A binder for this site on a LAGLIDADG homing endonuclease domain-containing protein from Nocardiopsis kunsanensis has to solve a mixed chemical problem. Tryptophan, histidine and proline rings lie close to charged side chains and exposed loop backbone. Covering the rings calls for nonpolar surface, while the polar groups beside them need either partners or continued access to water.

The target sequence: MPPLRTGSQTSCPADTYSYLLGLYLGDGCISQVGDPQKKVWRLRIACDDKWPGLIEECADAIAAIRPDHKVGRAQALGCTMVHGSWKHWPCVFPQHAPGKKHERRIVLESWQQEIVDEHPRRFVRGLMHSDGSRGLNRIRRRDGQGFYEYPRYLFANTSRDIVGLMTTTLDQLENPWKSHAKRQPDVLSQSAISISRKAAVARMDTFVGPEY

The starting design, a helical minibinder of 94 residues: MSEDDLTRESYKDAQQLADQARELLRQHLVIAIRSHNPRLRADILAAVDRLDDEFDAADTMREQFAVIKRIFRRLVEFERRYEEDEARRARRAR

Computed backbone of the complex, before any changes:
Amino acid sequence: MPPLRTGSQTSCPADTYSYLLGLYLGDGCISQVGDPQKKVWRLRIACDDKWPGLIEECADAIAAIRPDHKVGRAQALGCTMVHGSWKHWPCVFPQHAPGKKHERRIVLESWQQEIVDEHPRRFVRGLMHSDGSRGLNRIRRRDGQGFYEYPRYLFANTSRDIVGLMTTTLDQLENPWKSHAKRQPDVLSQSAISISRKAAVARMDTFVGPEY
Amino acid sequence: MSEDDLTRESYKDAQQLADQARELLRQHLVIAIRSHNPRLRADILAAVDRLDDEFDAADTMREQFAVIKRIFRRLVEFERRYEEDEARRARRAR
Repeated sequence: MPPLRTGSQTSCPADTYSYLLGLYLGDGCISQVGDPQKKVWRLRIACDDKWPGLIEECADAIAAIRPDHKVGRAQALGCTMVHGSWKHWPCVFPQHAPGKKHERRIVLESWQQEIVDEHPRRFVRGLMHSDGSRGLNRIRRRDGQGFYEYPRYLFANTSRDIVGLMTTTLDQLENPWKSHAKRQPDVLSQSAISISRKAAVARMDTFVGPEY
Repeated sequence: MSEDDLTRESYKDAQQLADQARELLRQHLVIAIRSHNPRLRADILAAVDRLDDEFDAADTMREQFAVIKRIFRRLVEFERRYEEDEARRARRAR
């Protein structure tokens, strides 16, 4: 695996785009707003109300891709919809299409994949901030007397393609993970993975960390 | 050939021009996303807005095609500026 770039030398819109792409794939949608003939699109990302720091990172990411546009926040039940309007959102997120993401194939275009390959930790952070969590896992002690508790990361999405983008990127980072979902042909199957090895969690903590 | 057939053929050609303009403008945005130069990024974003408005305002397919040629010319200019910026970054890193 090539070493991952960090720090100011990788700080450019591509770094932020990799993060925003992760957010978009997880909890984002694009819809047309206003006069249909003006063809203005609104990007919306659903963010959990519990994590104001993640809300601000999302807003900053949208502003970085299209500066000079207002980034809005709208309250919904249990979440804050962070949003921005721009005519070109479908151009920079070509995965936008009618219907739900799990009902269609989700494949990155080559230019997107190149950005993710250059900024894989930012992409994982975006995916984790949207559809992941860091919490405690309980595991039964060998002697049967109680449980060990330790932090772990979970990620789940109904799109097998989106989970595949996460796991491929984790493999690039050499960050071990485990699958928790059976692959069954049904409409509502959800794919889930976890990262629970102590060293792997410690590495995730350097670029994801606890929600805030 | 009936007028209905000509109208359908003209609609297909107009859709192809719109798809081409959209693809070329997307390529501008990719350069803006990848550039480390704030001035180049600002110039690209302004050009995309201007060229998109020009395409939408074009009344005929001939005018739309003329706008597409301008979009392509601007893309070539922005690609050259981007490559020069990246070459300077590479020289400084040596």

All the structures and binding outcomes described here were computed, and none was measured.

In the starting model, the binder's first helix lay across target residues A14, Y17, W86, H88, C91 and W111. Its second helix ran past target P13, P67, W86 and H88 and presented aspartates to target R66 and K87. A script chose the edits, and each mutant was made from and compared with the parent sequence, meaning the best design up to that point.

## Mutant 1: R62A

The edit R62A, in the binder's third helix, was computed to be favorable. Neither the arginine nor the alanine made a lasting contact with the target, so the contacts did not explain the gain. Alanine suits helices and may have helped the binder's own fold. The edit entered the parent sequence.

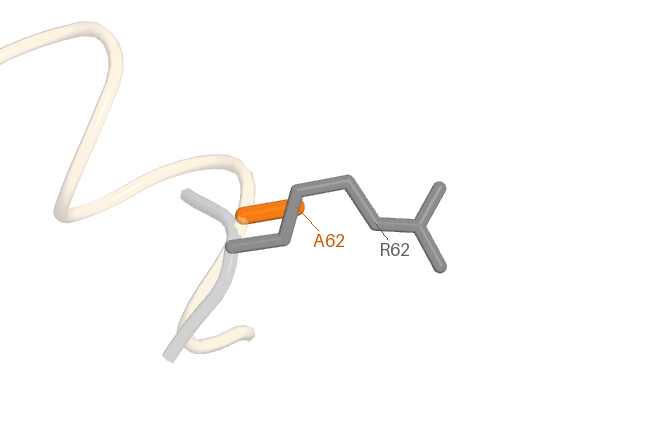
R62A, with no target residue near enough to draw; in the close-ups, the old side chain is gray, the new one orange and target residues blue. Here and below, any dashes link polar atoms that lie close in one sampled model; the text counts only contacts that most of the models share.

## Mutant 2: R26Q

In the first helix, R26Q was predicted to boost binding. The arginine had rested against target C91 and formed a salt bridge with target E109. Glutamine stayed against C91 and hydrogen bonded both to its backbone and to E109, although binder L29 and I33 lost touch with target V92. A shorter, neutral amide apparently matched these polar groups better than a long, charged side chain did. Q26 was carried forward.

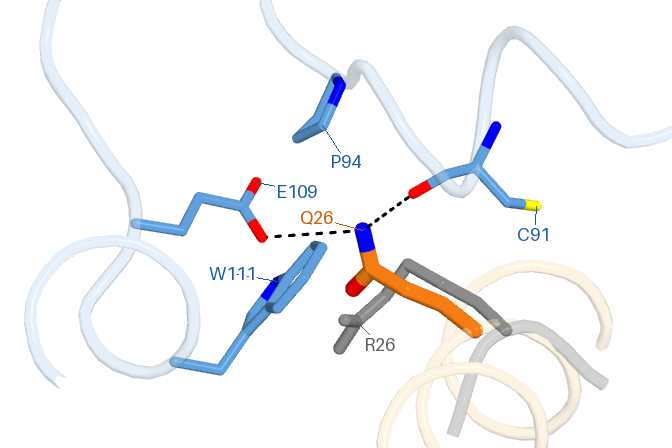
R26Q beside target C91, P94, E109 and W111.

## Mutant 3: V30K, D52S and D56E

Combining V30K in the first helix with D52S and D56E in the second gave a poorer predicted binder. Lysine still lay against target W111, as valine had. Serine gave up the salt bridge from binder D52 to target K87 and only grazed K87 and H88, while glutamate at position 56 kept target K87 but lost target K39.

Elsewhere, hydrogen bonds from binder Q26 to target E109 and from binder D49 to target H88 disappeared, and new contacts formed with target R66 and W86. The loss could not be assigned to any single edit, and the parent sequence was retained.

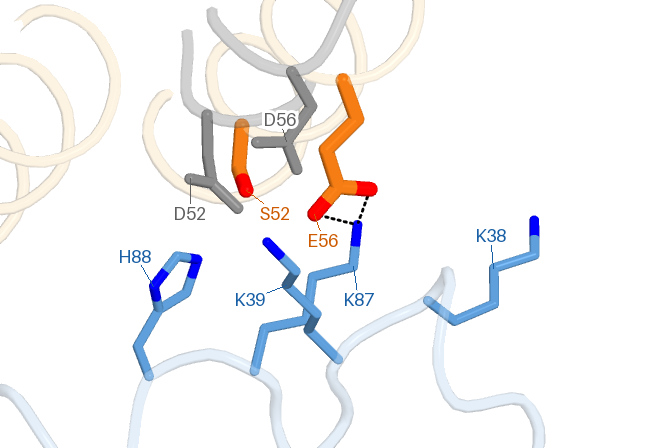
D52S and D56E with target K38, K39, K87 and H88.

## Mutant 4: R34M

R34M, near the end of the first helix, was disfavored by the calculation. The arginine had paired with target E114 and E118 and leaned on target I115. Methionine only brushed target A14, E114 and I115. Removing a positive charge from beside an acidic patch was the likely cost, and the mutant was set aside.

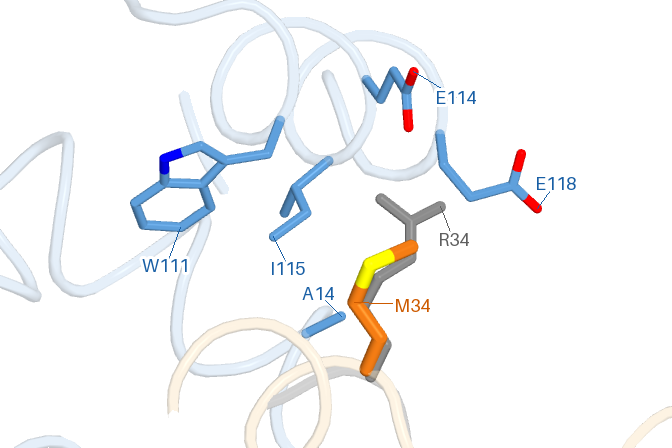
R34M among target A14, W111, E114, I115 and E118.

## Mutant 5: A32S

The first-helix edit A32S was predicted to be harmless, with no real gain either. Alanine and serine both had only a glancing contact with target P13, so the added hydroxyl probably had little to act on. Binder R22 picked up a contact with target C91, and binder D49 lost its hydrogen bond to target H88. The parent sequence stayed as it was.

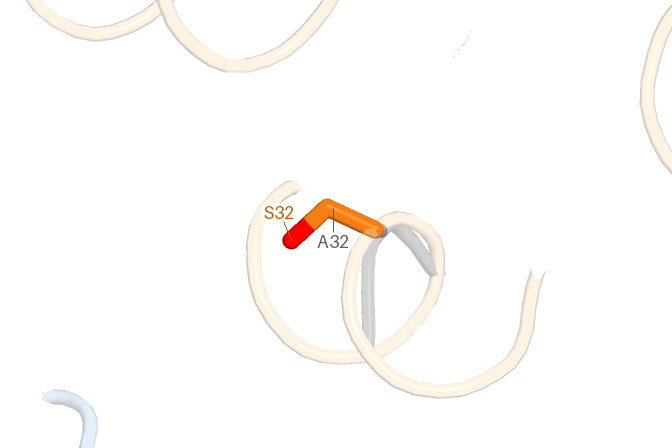
A32S, with no target residue close enough to be shown.

## Mutant 6: R34K

With R34K, predicted binding was about unchanged. Lysine kept the salt bridge to target E114 and the contact with target I115, but not the bridge to target E118. Set beside the methionine result, this suggested that a positive charge was useful here and that arginine's particular shape mattered less. The edit was not adopted.

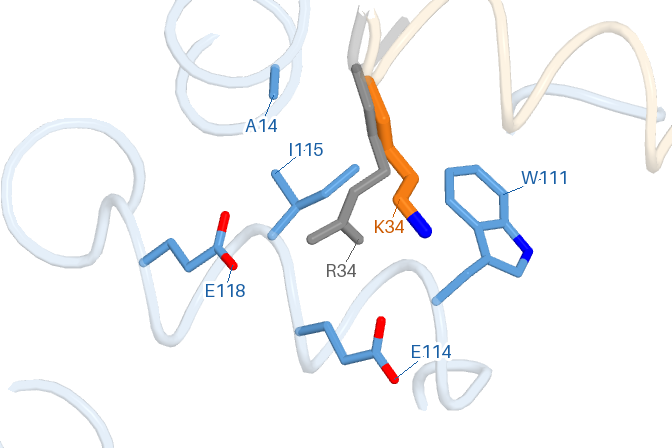
R34K with target A14, W111, E114, I115 and E118.

## Mutant 7: L25Y, A32S and R34M

Together, the first-helix edits L25Y, A32S and R34M were favored by the calculation. Leucine at position 25 had made no persistent target contact, whereas tyrosine reached the ring of target H88. Binder S32 remained at the fringe of target P13, and binder M34 touched target I115 without the arginine's salt bridges. Binder L45 also gained a contact with target R66, while binder D49 lost its hydrogen bond to H88.

On this same parent sequence, A32S alone had been neutral and R34M alone unfavorable. That pointed to the tyrosine as the probable source of the gain, although L25Y was not tested by itself. All three edits were carried forward.

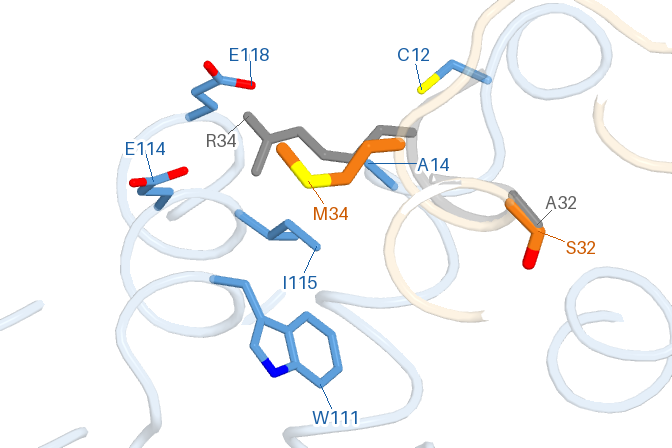
R34M and A32S near target C12, A14, W111, E114, I115 and E118.

## Mutant 8: V48R

V48R, in the second helix, was predicted to diminish binding sharply. Arginine still touched target H88, as valine had, but binder L29 lost its own contact with that ring. Binder R41 also lost a hydrogen bond to the backbone of target S11, and binder L45 parted from target R66. A long, charged side chain probably crowded a space suited to compact valine and disturbed the fit around it. V48 stayed.

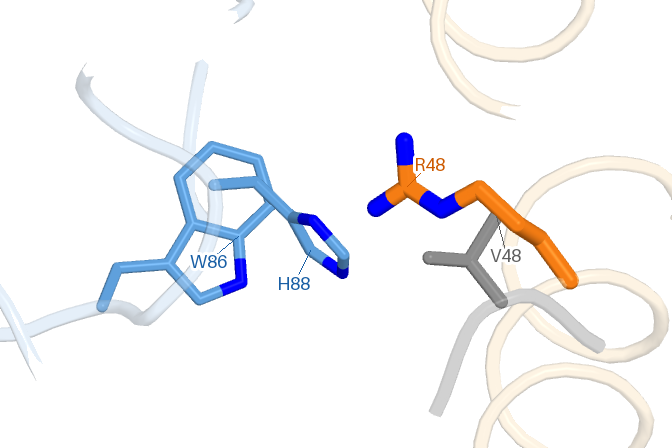
V48R next to target W86 and H88.

## Mutant 9: L29R, R41L and D49Q

The mutant carrying L29R in the first helix and R41L and D49Q in the second was a far poorer predicted binder. In the parent sequence, L29 had covered target W86 and H88, R41 had engaged target S11 and P13, and D49 had formed a salt bridge with target R66.

The calculation could not place the mutant reliably on the target, leaving no new contacts to interpret. Putting a charge against the rings, removing a hydrogen bond donor and neutralizing a salt bridge were all plausible costs, but they could not be separated. None of the edits was kept.

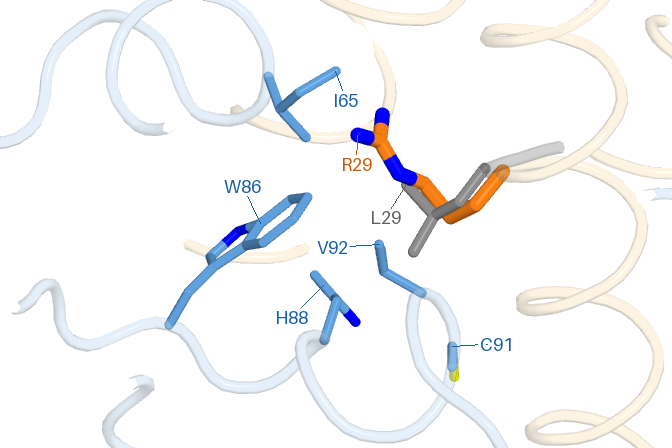
L29R with target I65, W86, H88, C91 and V92.

## Mutant 10: L29M

L29M was computed to be unfavorable. Methionine preserved the leucine's contacts with target W86 and H88 and even added target V92. However, binder Q26 lost its hydrogen bond to the backbone of target C91, and binder L45 lost target R66. Branched leucine may have seated the helix better than a longer, more flexible chain could. The parent sequence kept L29.

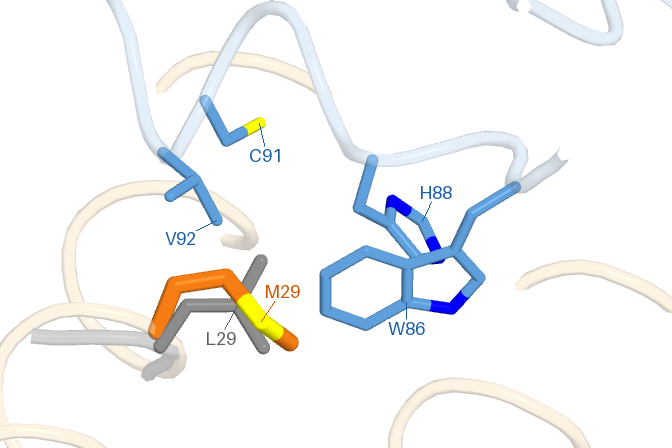
L29M among target W86, H88, C91 and V92.

## Mutant 11: L45F

The calculation was essentially indifferent to L45F, in the second helix. Phenylalanine met the same target residues as leucine, namely R66, P67 and W86, while the hydrogen bond from binder R41 to target S11 dropped out. The position seemed to have room for a larger nonpolar group without rewarding it, and leucine remained.

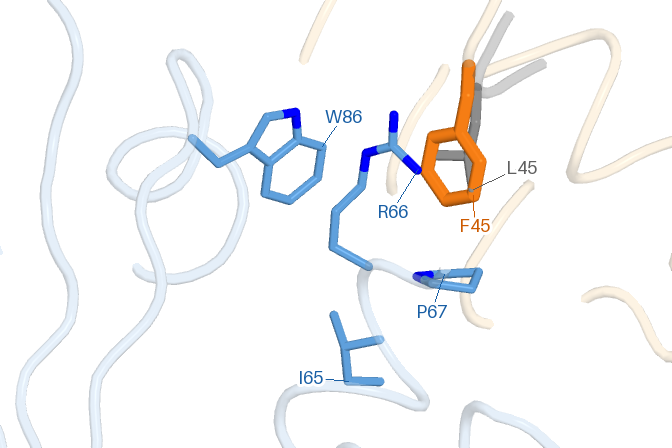
L45F beside target I65, R66, P67 and W86.

## Mutant 12: R22Q

R22Q, in the first helix, was predicted to be harmful. Arginine had only skimmed target C91, and glutamine was similarly peripheral to target H88 and C91. Such faint contacts offered no clear explanation for the result. R22 was retained.

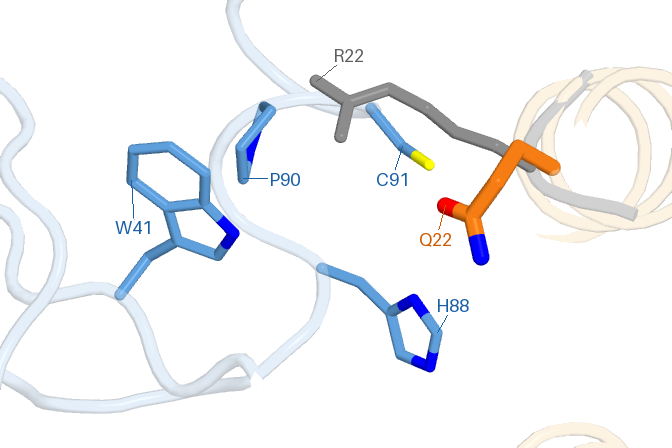
R22Q with target W41, H88, P90 and C91.

## Mutant 13: V30K

Made on its own, V30K was disfavored by the calculation. Both side chains lay against target W111, but the mutant lost the hydrogen bonds from binder Q26 and R41 to the target backbone at C91 and S11, respectively. A small hydrophobic group was probably a better neighbor for the tryptophan than a long chain ending in a charge. The edit might therefore have contributed to the outcome of mutant 3, and it was again left out.

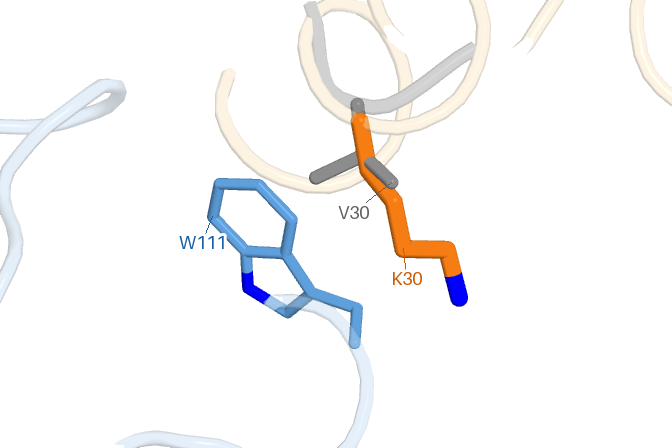
V30K against target W111.

## Mutant 14: R41A

In the second helix, R41A was computed to be strongly unfavorable. Arginine had hydrogen bonded to the backbone of target S11 and lain along target P13. Alanine held on to neither, and binder L45 also lost target R66. Some other mutants had shed the S11 bond at less cost, so the size of this drop suggested that the arginine's reach and its cover of the proline mattered too. R41 stayed in the parent sequence.

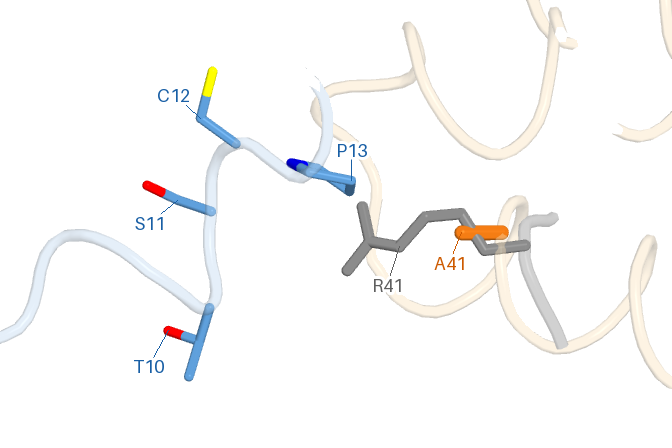
R41A near target T10, S11, C12 and P13.

## Mutant 15: Y25M

Y25M produced a much poorer predicted binder. Methionine still touched target H88, but binder R41 lost its bond to target S11, and binder D52 exchanged its salt bridge with target K87 for a hydrogen bond to H88. Binder I33 gained target V92. Together with mutant 7, this suggested that a flat aromatic ring suited the histidine in a way that leucine and methionine did not. The tyrosine was kept.

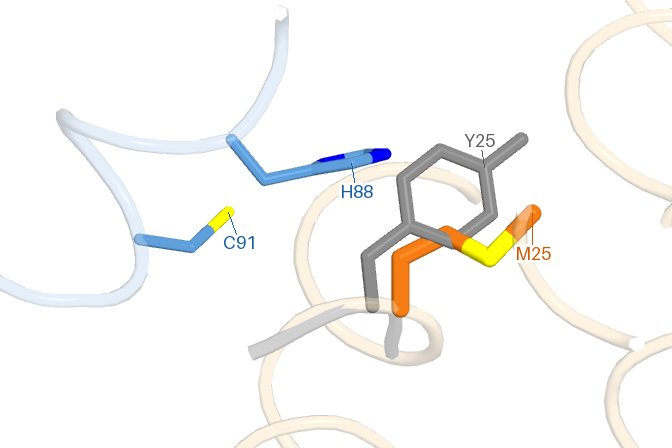
Y25M with target H88 and C91.

## Mutant 16: R74A

R74A, in the third helix, was computed to be neutral. Neither side chain engaged the target in any sustained way, which fitted the lack of effect. At the interface, binder R22 gained a hydrogen bond to the backbone of target P90 as binder R41 lost its bond to target S11. The parent sequence was unchanged.

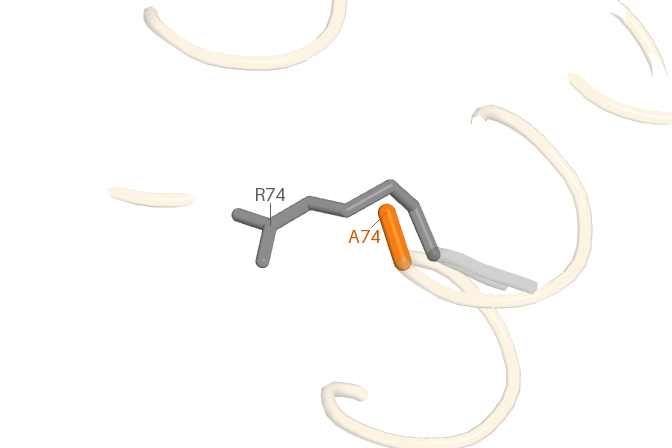
R74A, with no target residue within drawing distance.

## Mutant 17: D52S

As a single edit, D52S was predicted to be helpful. Aspartate had formed a salt bridge with target K87 and rested against target H88. Serine instead hydrogen bonded to both, with a backbone hydrogen bond to K87 as well. Binder R22 gained a hydrogen bond to the backbone of target P90, and binder D49 to target W86.

A small hydroxyl, able to donate and accept hydrogen bonds, may have fitted this loop more closely than a carboxylate. In mutant 3 the same serine had hardly reached these residues, so its behavior seemed to depend on the surrounding sequence. The edit was adopted.

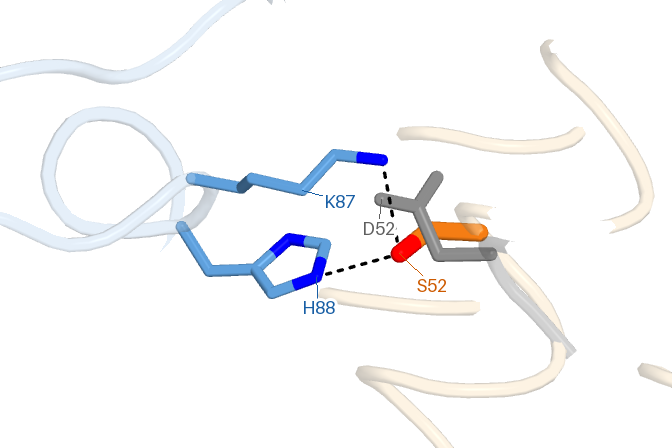
D52S beside target K87 and H88.

## What the predictions favor

Mutant 17 was the best design overall and a far better predicted binder than the start, with a confidently modelled interface. It carried L25Y, R26Q, A32S, R34M, D52S and R62A.

The final sequence: MSEDDLTRESYKDAQQLADQARELYQQHLVISIMSHNPRLRADILAAVDRLSDEFDAADTMAEQFAVIKRIFRRLVEFERRYEEDEARRARRAR

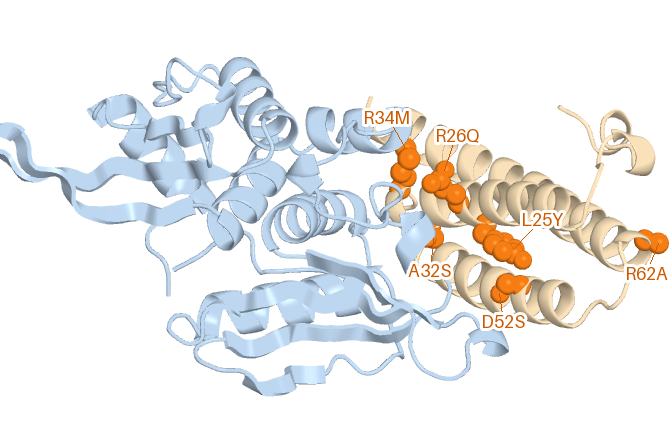
The whole final complex, with the target pale blue, the binder pale orange and the side chains that differ from the start as orange spheres.

The predictions favored a closely fitted, largely nonpolar cover for target W86, H88 and W111. On the binder, that meant an aromatic ring at 25, leucine at 29 and compact valines at 30 and 48, with either leucine or phenylalanine at 45. Binder I33 contacted target A14, Y17 and W111, and binder H36 lay against target S11 and C12, though neither was varied.

Around that center, the calculation preferred binder arginine at 41 for target S11 and P13, glutamine at 26 for target C91 and E109, and, in the final context, serine at 52 for target K87 and H88. Arginine also did better than glutamine at binder position 22. Binder aspartates 49, 53 and 56 complemented target R66, K87 and K39, but were not tested singly. A positive charge at binder position 34 beat methionine when compared in isolation, even though the final design carried methionine.

The predictions argued against long, charged side chains at binder positions 30 and 48, methionine at 25 or 29, and truncation of the arginine at 41. Most of those replacements still touched the target, which suggested that the shape and chemistry of a side chain counted for more here than contact alone.